Target, 2,3-dihydroxy-2,3-dihydro-p-cumate dehydrogenase from Gammaproteobacteria: MAWSTTLDAGILRDGLLVKVKDGEMTKLSLAQWQAVIDVNLTGVFLCTREVAAKMIEQKSQGAIINISSISRAGNIGQTNYSAAKAGVAAATVTWARELARYGIRVAGVAPGFIETEMTGSMRPEALEKMTSAIPLKRMGRPDEIAHSVAYILENDYYSGRILELDGAMRI

Starting design, a 63-residue minibinder: RRRSVAIFSPDEEPTPDGPWRIFAEGYLDGKSFEAYFNPETKKARLILTDDDGEEEVEIIDVR

Here is the predicted structure of the unmutated complex.
Amino acid sequence: MAWSTTLDAGILRDGLLVKVKDGEMTKLSLAQWQAVIDVNLTGVFLCTREVAAKMIEQKSQGAIINISSISRAGNIGQTNYSAAKAGVAAATVTWARELARYGIRVAGVAPGFIETEMTGSMRPEALEKMTSAIPLKRMGRPDEIAHSVAYILENDYYSGRILELDGAMRI
Amino acid sequence: RRRSVAIFSPDEEPTPDGPWRIFAEGYLDGKSFEAYFNPETKKARLILTDDDGEEEVEIIDVR
């Protein structure tokens, strides 16, 4: 079931820092670490750099918005993912401060559990179990994330911050 | 003033044509764009589309 595998991936995958099972020690490998860092941190840095450079060359003001995650605060089984998301959150502040002189804002949205096509097919009991930890007792909708992105785009004073949109859920 | 928007969502699935992952989408100086990153080659692919639907593809070595 792929509807929330990214959020639950660390719990369902063998991704603990270290783990002992049946007397055997396993460790989160450098390769597992690097795969996530390469995409979620290094890739974001490299692509943001290139997009910002093009905006500056074209004298095109605007905004860069990172879609992050509530996992940036740390989650069991997500040593690599949480580190990458926290790194992007810090970089967002740095980039907002550096790029302001070019009329470029940098901000983010950190969604919690958001409905997907797969969650729409879930049985009511399974959906309730998944959402029981969410104080609003439901997942967010994709249009609610889009609404927050639109707010950032329409508010020229919003920069260097990340808008958390998670129904008051903490992980 | 020209306005640009880039929305980065780095957790997207790979494209069907390889290990490319969509990283950003939006507008650069009036053209729509999509940006992809290949973690194996460390290259970015930028696709710009004008109002007539003409695409311009740029491959950037982002090292």
């Amino acid at each position: 079931m792929a509807w929330s595998t990214t959020l639950d991936a660390g719990i369902l995958r063998d991704g603990l820092l270290v783990k002992v099972k049946d007397g055997e020690m396993t460790k989160l490998s450098l390769a597992q670490w690097q795969a996530v860092i390469d995409v979620n941190l290094t890739g974001v840095f490299l692509c943001t750099r290139e997009v910002a450079a093009k905006m500056i060359e074209q004298k095109s003001q605007g905004a860069i918005i990172n879609i992050s995650s509530i996992s940036r605060a740390g989650n069991i089984g997500q040593t690599n993912y949480s580190a990458a998301k926290a790194g992007v959150a810090a970089a967002t502040v740095t980039w907002a401060r550096e790029l302001a002189r070019y009329g470029i804002r940098v901000a983010g949205v950190a969604p919690g559990f958001i409905e997907t096509e797969m969650t729409g097919s879930m049985r009511p009991e399974a959906l309730e179990k998944m959402t029981s930890a969410i104080p609003l007792k439901r997942m967010g909708r994709p249009d609610e994330i889009a609404h927050s992105v639109a707010y950032i785009l329409e508010n020229d004073y919003y920069s260097g911050r990340i808008l958390e949109l998670d129904g008051a859920m903490r992980i | 003033r020209r306005r640009s928007v880039a929305i980065f969502s780095p957790d997207e699935e790979p494209t069907p044509d390889g290990p490319w992952r969509i990283f950003a989408e939006g507008y650069l100086d009036g053209k729509s764009f999509e940006a992809y990153f290949n973690p194996e080659t460390k290259k970015a692919r930028l696709i710009l589309t004008d109002d007539d639907g003409e695409e311009e593809v740029e491959i950037i070595d982002v090292r």

The site combines a target strand, A63 to I67, with a neighbouring helix. The binder's first strand pairs with the target strand through backbone hydrogen bonds from S4, A6 and F8. On one side, binder V5 and I7 reach target L153 and V149. On the other, binder F8, F23 and F37 cover the largely nonpolar helix face around target C47. All structures and binding outcomes here come from a computational model, and none has been measured experimentally. Each mutant is compared with the parent sequence, the best design up to that point.

F8->L is predicted to leave the design an about equally good binder. Leucine keeps the backbone bonds to target I65 and I67 and the contacts with C47, T48 and N66, while trading V51 and I64 for V44. An aromatic ring therefore seems dispensable here. The parent sequence retains F8.

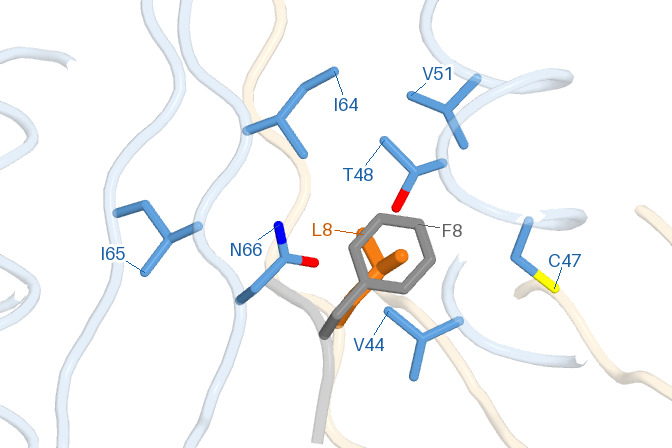
F8->L near target V44, C47, T48 and V51, with the old side chain gray, the new one orange and target residues blue. Each close-up shows one of several predicted models, with close polar atoms joined by dashes; the text goes by what most predictions agree on, which may be fewer bonds.

For I7->L with A44->I, the predicted affinity class is unaltered. Binder L7 exchanges target V149 for W3. On the fourth strand, binder I44 reaches target L46, C47 and E50, where alanine only grazed C47. Binder V5 and E25 also meet target W3, but the added contacts bring no net advantage and neither edit is kept.

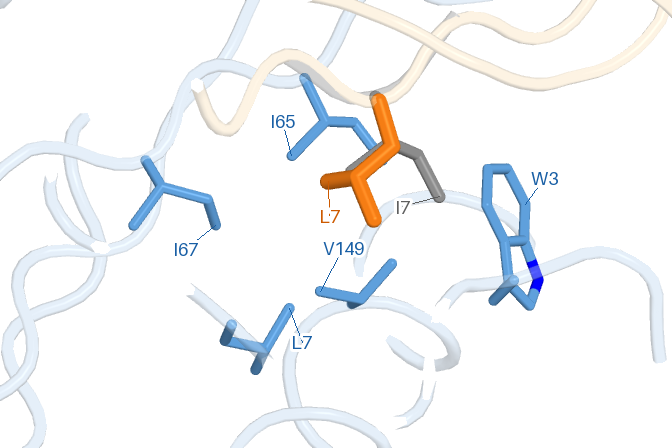
I7->L among target W3, I65, I67 and V149.

The modelled effect of F23->M on affinity is strongly beneficial. At this second-strand position, both side chains lie against target V39, G43, V44 and C47, so the contacts alone do not explain the gain. Flexible methionine may fit the helix surface more comfortably than a rigid ring. This mutant becomes the parent sequence.

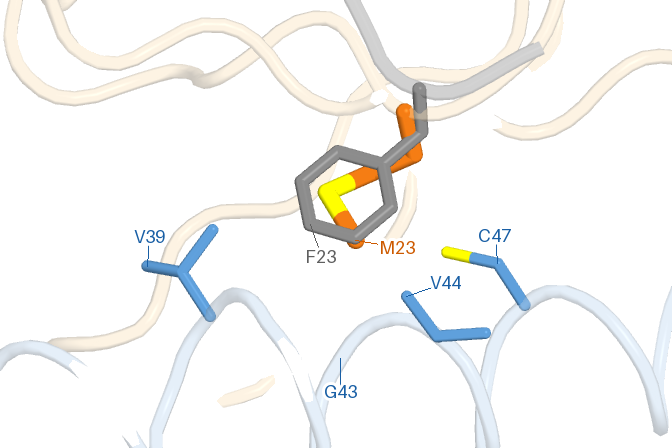
F23->M against target V39, G43, V44 and C47.

R63->L leaves predicted binding about as strong as before. The binder's terminal arginine only brushes target R49, and leucine finds no lasting partner, which suggests that this side chain contributes little. The edit is not carried forward.

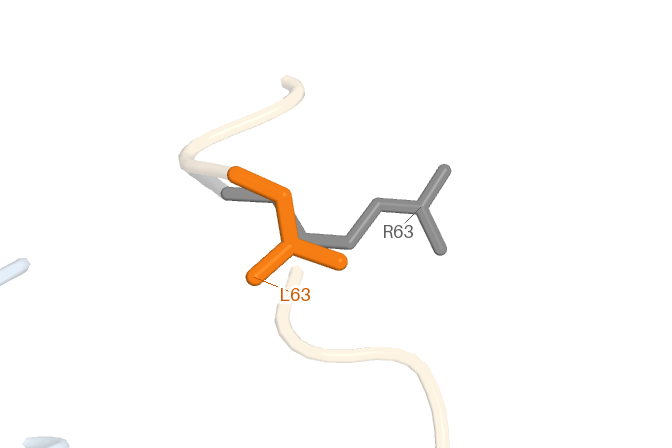
R63->L, with no target residue near enough to show.

With V5->L, I7->K and E12->L together, predicted affinity is severely compromised. In the parent sequence, V5 touches target L153, I7 touches target I67 and V149, and loop residue E12 meets target G10. The mutant cannot be placed reliably, so its contacts are unknown. A lysine charge in the nonpolar surroundings of position 7 is a plausible cause, although it is not tested alone. All three edits are dropped.

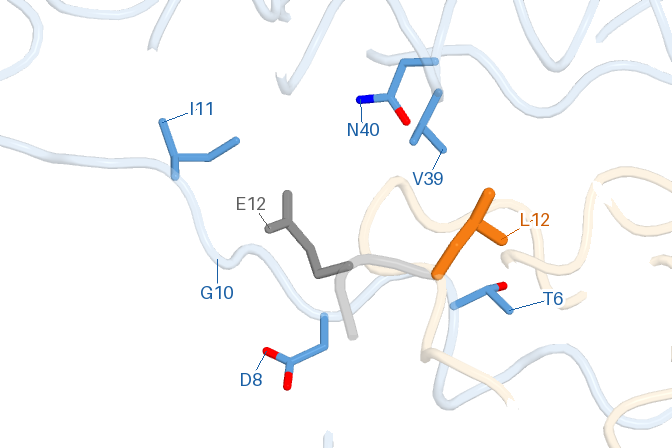
E12->L near target D8, G10 and I11, with the mutant superposed on the earlier design's pose.

The expected effect of V5->A with R21->Y on affinity is beneficial. Alanine retains only a faint version of valine's contact with target L153. On the second strand, tyrosine keeps arginine's contact with target V39 and adds I11. A ring spanning these nonpolar residues could account for the gain, though this mutant does not separate the edits. Both enter the parent sequence.

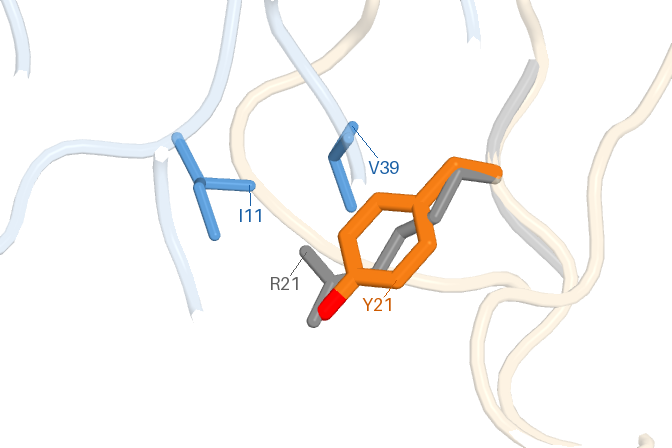
R21->Y beside target I11 and V39.

E25->P with A44->L yields a much weaker predicted binder. Position 25 loses its contact with target W3, while binder L44 reaches target C47 and E50, beyond alanine's light touch on C47. Binder F8 shifts from target V44 to V51, and binder M23 loses target V39. Proline lacks an amide hydrogen and may distort the second strand, but crowding by leucine cannot be excluded. The parent sequence stands.

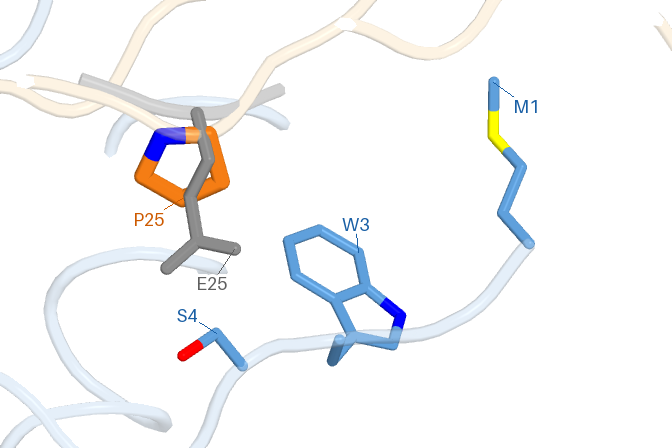
E25->P near target M1, W3 and S4.

For Y21->M with D29->T, computed affinity is compromised. Methionine holds target V39 but gives up I11, while loop residue T29 turns a marginal contact with target Q58 into a hydrogen bond. Elsewhere, binder E12 gains a salt bridge to target R13 and binder R2 loses its backbone bond to target S60. The result is consistent with a useful role for tyrosine, without proving it. Neither edit is kept.

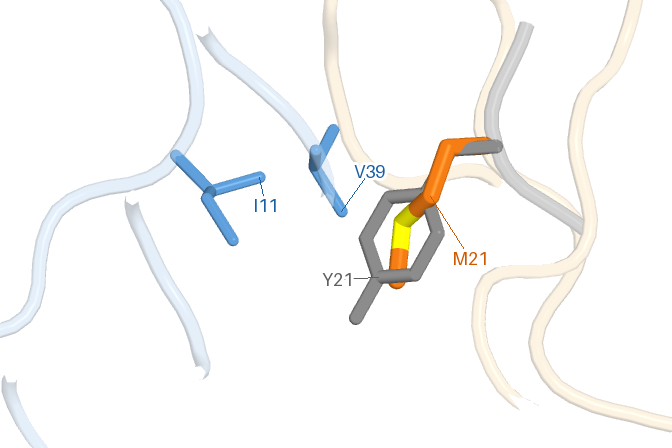
Y21->M beside target I11 and V39.

The combined effect of S9->E, I22->K and M23->Q on predicted affinity is detrimental. Binder E9 adds target A9 to the existing I67 contact, and position 22 stays out of the interface. Binder Q23 still touches target G43 and C47, but forms hydrogen bonds to the backbone of V39 and V44 in place of methionine's nonpolar contacts. These bonds may not repay the cost of burying a polar amide, though the other edits could share the blame. The mutant is set aside.

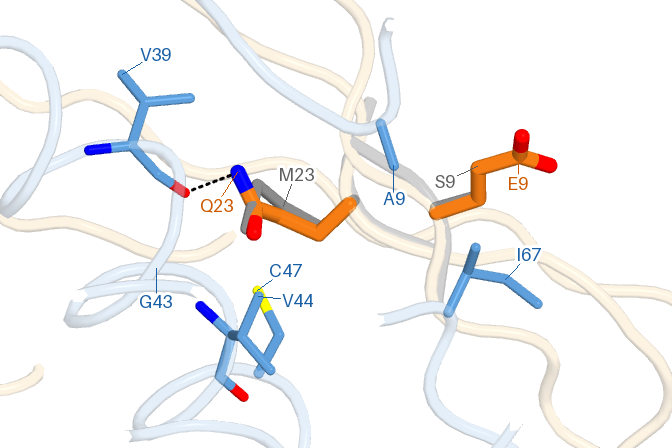
M23->Q and S9->E with target A9, V39, G43, V44, C47 and I67.

D11->S is predicted to make the design a stronger binder. This loop position only skims target G10 and I11 in either form, and serine also comes near target D8. Such faint contacts give no clear explanation, but removing a negative charge near that aspartate may relieve repulsion. S11 joins the parent sequence.

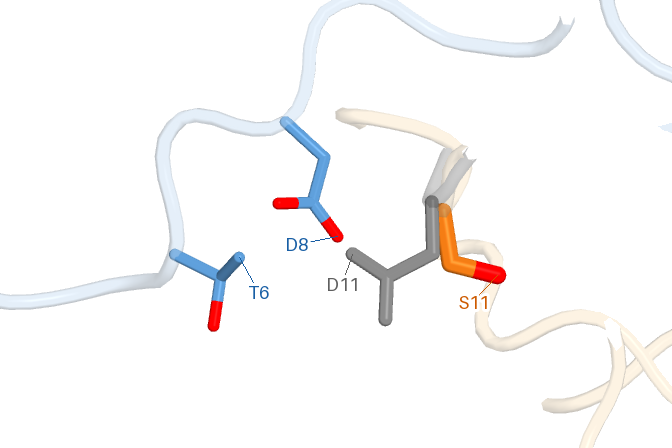
D11->S near target T6 and D8.

The expected affinity class for A5->V is unaltered. Restored valine rests against target W3 and L153, whereas alanine scarcely reaches target A63 and L153. Either small residue evidently serves, which points to Y21 as the likelier source of the earlier joint gain. A5 remains.

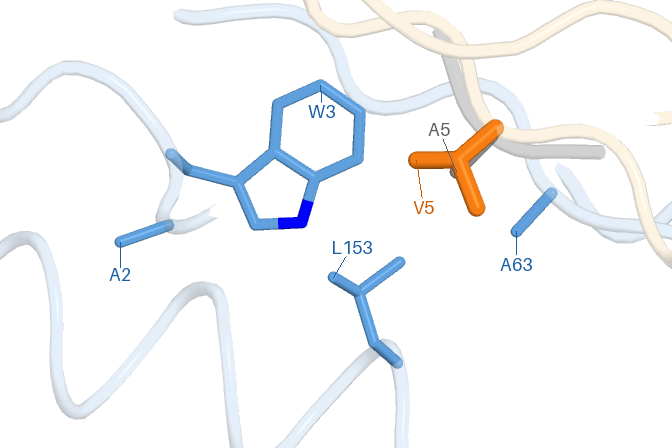
A5->V among target W3, A63 and L153.

F8->E with D29->S has a strongly detrimental effect on modelled affinity. Binder F8 sits among target V44, C47, T48, I64 and N66, but glutamate only grazes target A9 and T116 in a shifted pose. The backbone pairing at position 8 disappears, as do the salt bridge from binder R3 to target D156 and the contacts of binder S4 with target M55 and S60. Binder S29 gains a hydrogen bond to target Q58. The likeliest reading is that the pocket excludes a charge. Both edits are discarded.

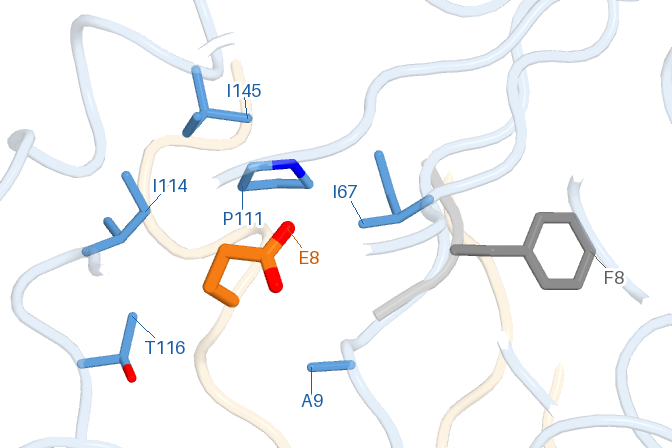
F8->E near target A9, I67 and T116, with the old binder superposed on the new pose.

F8->W leaves a weaker binder in the prediction. Tryptophan preserves the strand pairing and gains target V51, but loses V44 and I64, and neighbouring binder I7 parts from target V149. Since leucine is tolerated in the starting design, the larger ring probably exceeds the space available. F8 stays.

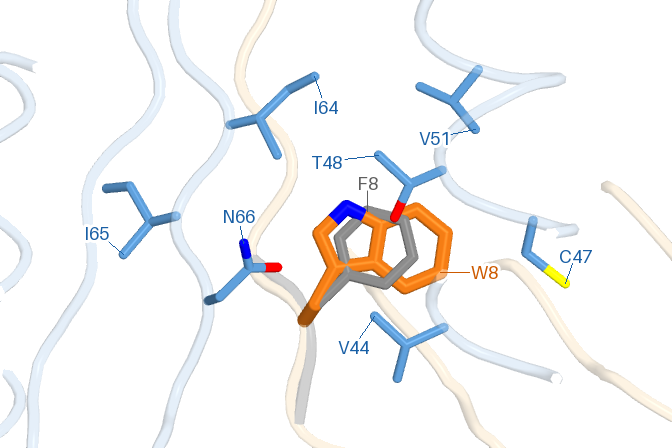
F8->W among target V44, C47, T48, V51 and I64.

Predicted affinity for V62->I is compromised. Near the binder's C terminus, isoleucine keeps the backbone hydrogen bond to target R49 and the contact with E50, but loses target L46. A new salt bridge between binder K42 and target D38 does not compensate. Valine's smaller shape may suit this edge of the helix, and it is retained.

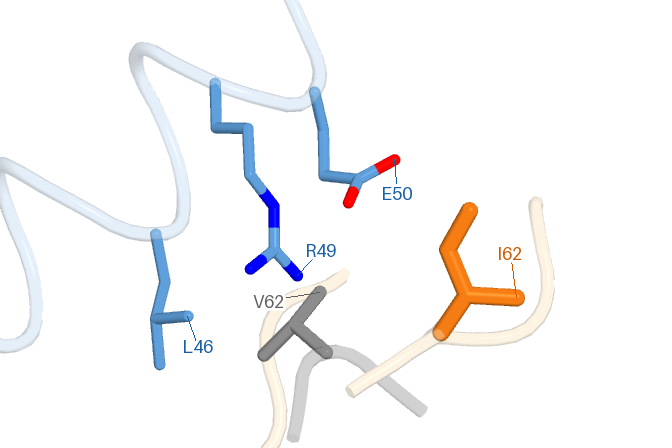
V62->I against target L46, R49 and E50.

The computed effect of F8->R with S11->T on affinity is strongly detrimental. Arginine lies outside the pocket, just reaching target T6, and threonine loses serine's faint contacts. The pose shifts, bringing binder I7, Y21 and I22 against the target's N-terminal loop and breaking contacts made by binder R3 and S4. A positive charge at position 8 appears as unsuitable as a negative one, although threonine may contribute. The parent sequence is unchanged.

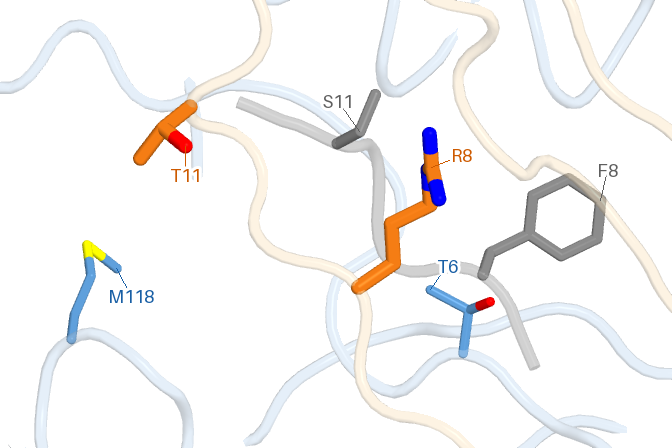
F8->R and S11->T with target T6 and M118, the old binder superposed on the new pose.

F8->D, S9->N and F37->L together are expected to leave a far weaker binder. Aspartate forfeits the pocket and its strand pairing, and asparagine loses serine's hydrogen bond to the backbone of target D8 and its contact with target I67. On the third strand, leucine only skims the helix where F37 covered target G43, L46 and C47. The pose moves again. Charge at position 8 is the common feature of these displaced mutants, though it never appears alone. None of the edits is kept.

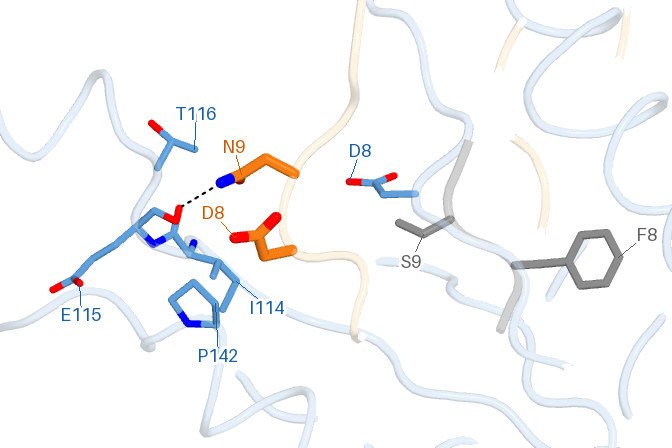
F8->D and S9->N near target D8, I114 and T116, with the old binder superposed on the new pose.

For R1->H, A35->L and K42->V, the predicted affinity class is improved. None of these positions has a persistent target contact in the parent sequence. Binder H1 now forms a hydrogen bond to the backbone of target Q58 and leans on K59. From the binder's third strand, L35 reaches target C47, and from the fourth, V42 lightly touches target L46. Binder F8 and F33 lose target V44 and V51, respectively. The new terminal contacts and added nonpolar cover may both help, but their shares are unresolved. All three edits are kept.

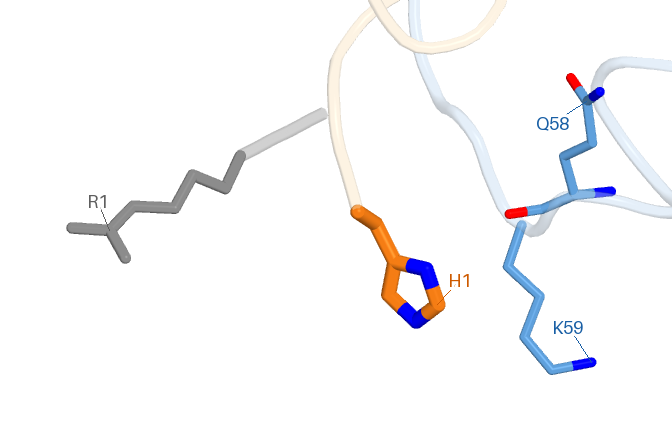
R1->H beside target Q58 and K59, with the old binder superposed on the new pose.

This last mutant is the best of the series and is predicted to bind far better than the starting design. It carries R1->H, V5->A, D11->S, R21->Y, F23->M, A35->L and K42->V.

Final design: HRRSAAIFSPSEEPTPDGPWYIMAEGYLDGKSFELYFNPETVKARLILTDDDGEEEVEIIDVR

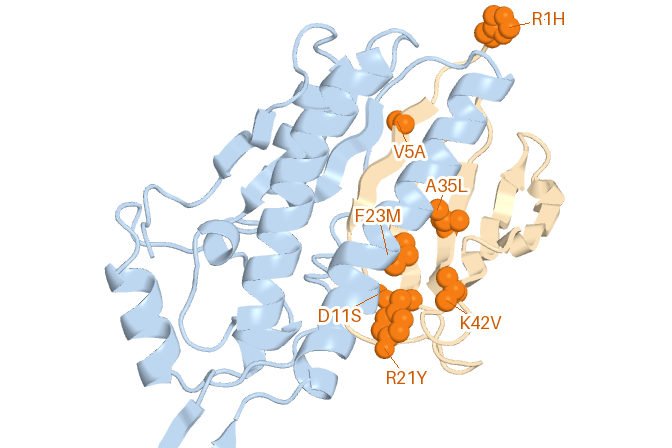
The final complex, with the target pale blue, the binder pale orange and side chains that differ from the start as orange spheres.

The predictions favor a binder that pairs positions 4, 6 and 8 with the target strand and covers the adjacent helix with well-fitted nonpolar side chains. Binder position 8 suits phenylalanine or leucine, position 23 prefers methionine to phenylalanine, and position 62 prefers valine to isoleucine. Position 5 accepts alanine or valine, and position 11 does better with serine than aspartate. With less certainty, because the evidence comes from combined edits, the predictions also favor an aliphatic residue at 7, tyrosine at 21, phenylalanine at 37, and the set H1, L35 and V42.

They argue against tryptophan at binder position 8 and, again from combined edits, against charge at 7 or 8, glutamine at 23 and proline in the second strand. Extra contacts alone, as seen at positions 5 and 44, do not ensure stronger predicted binding.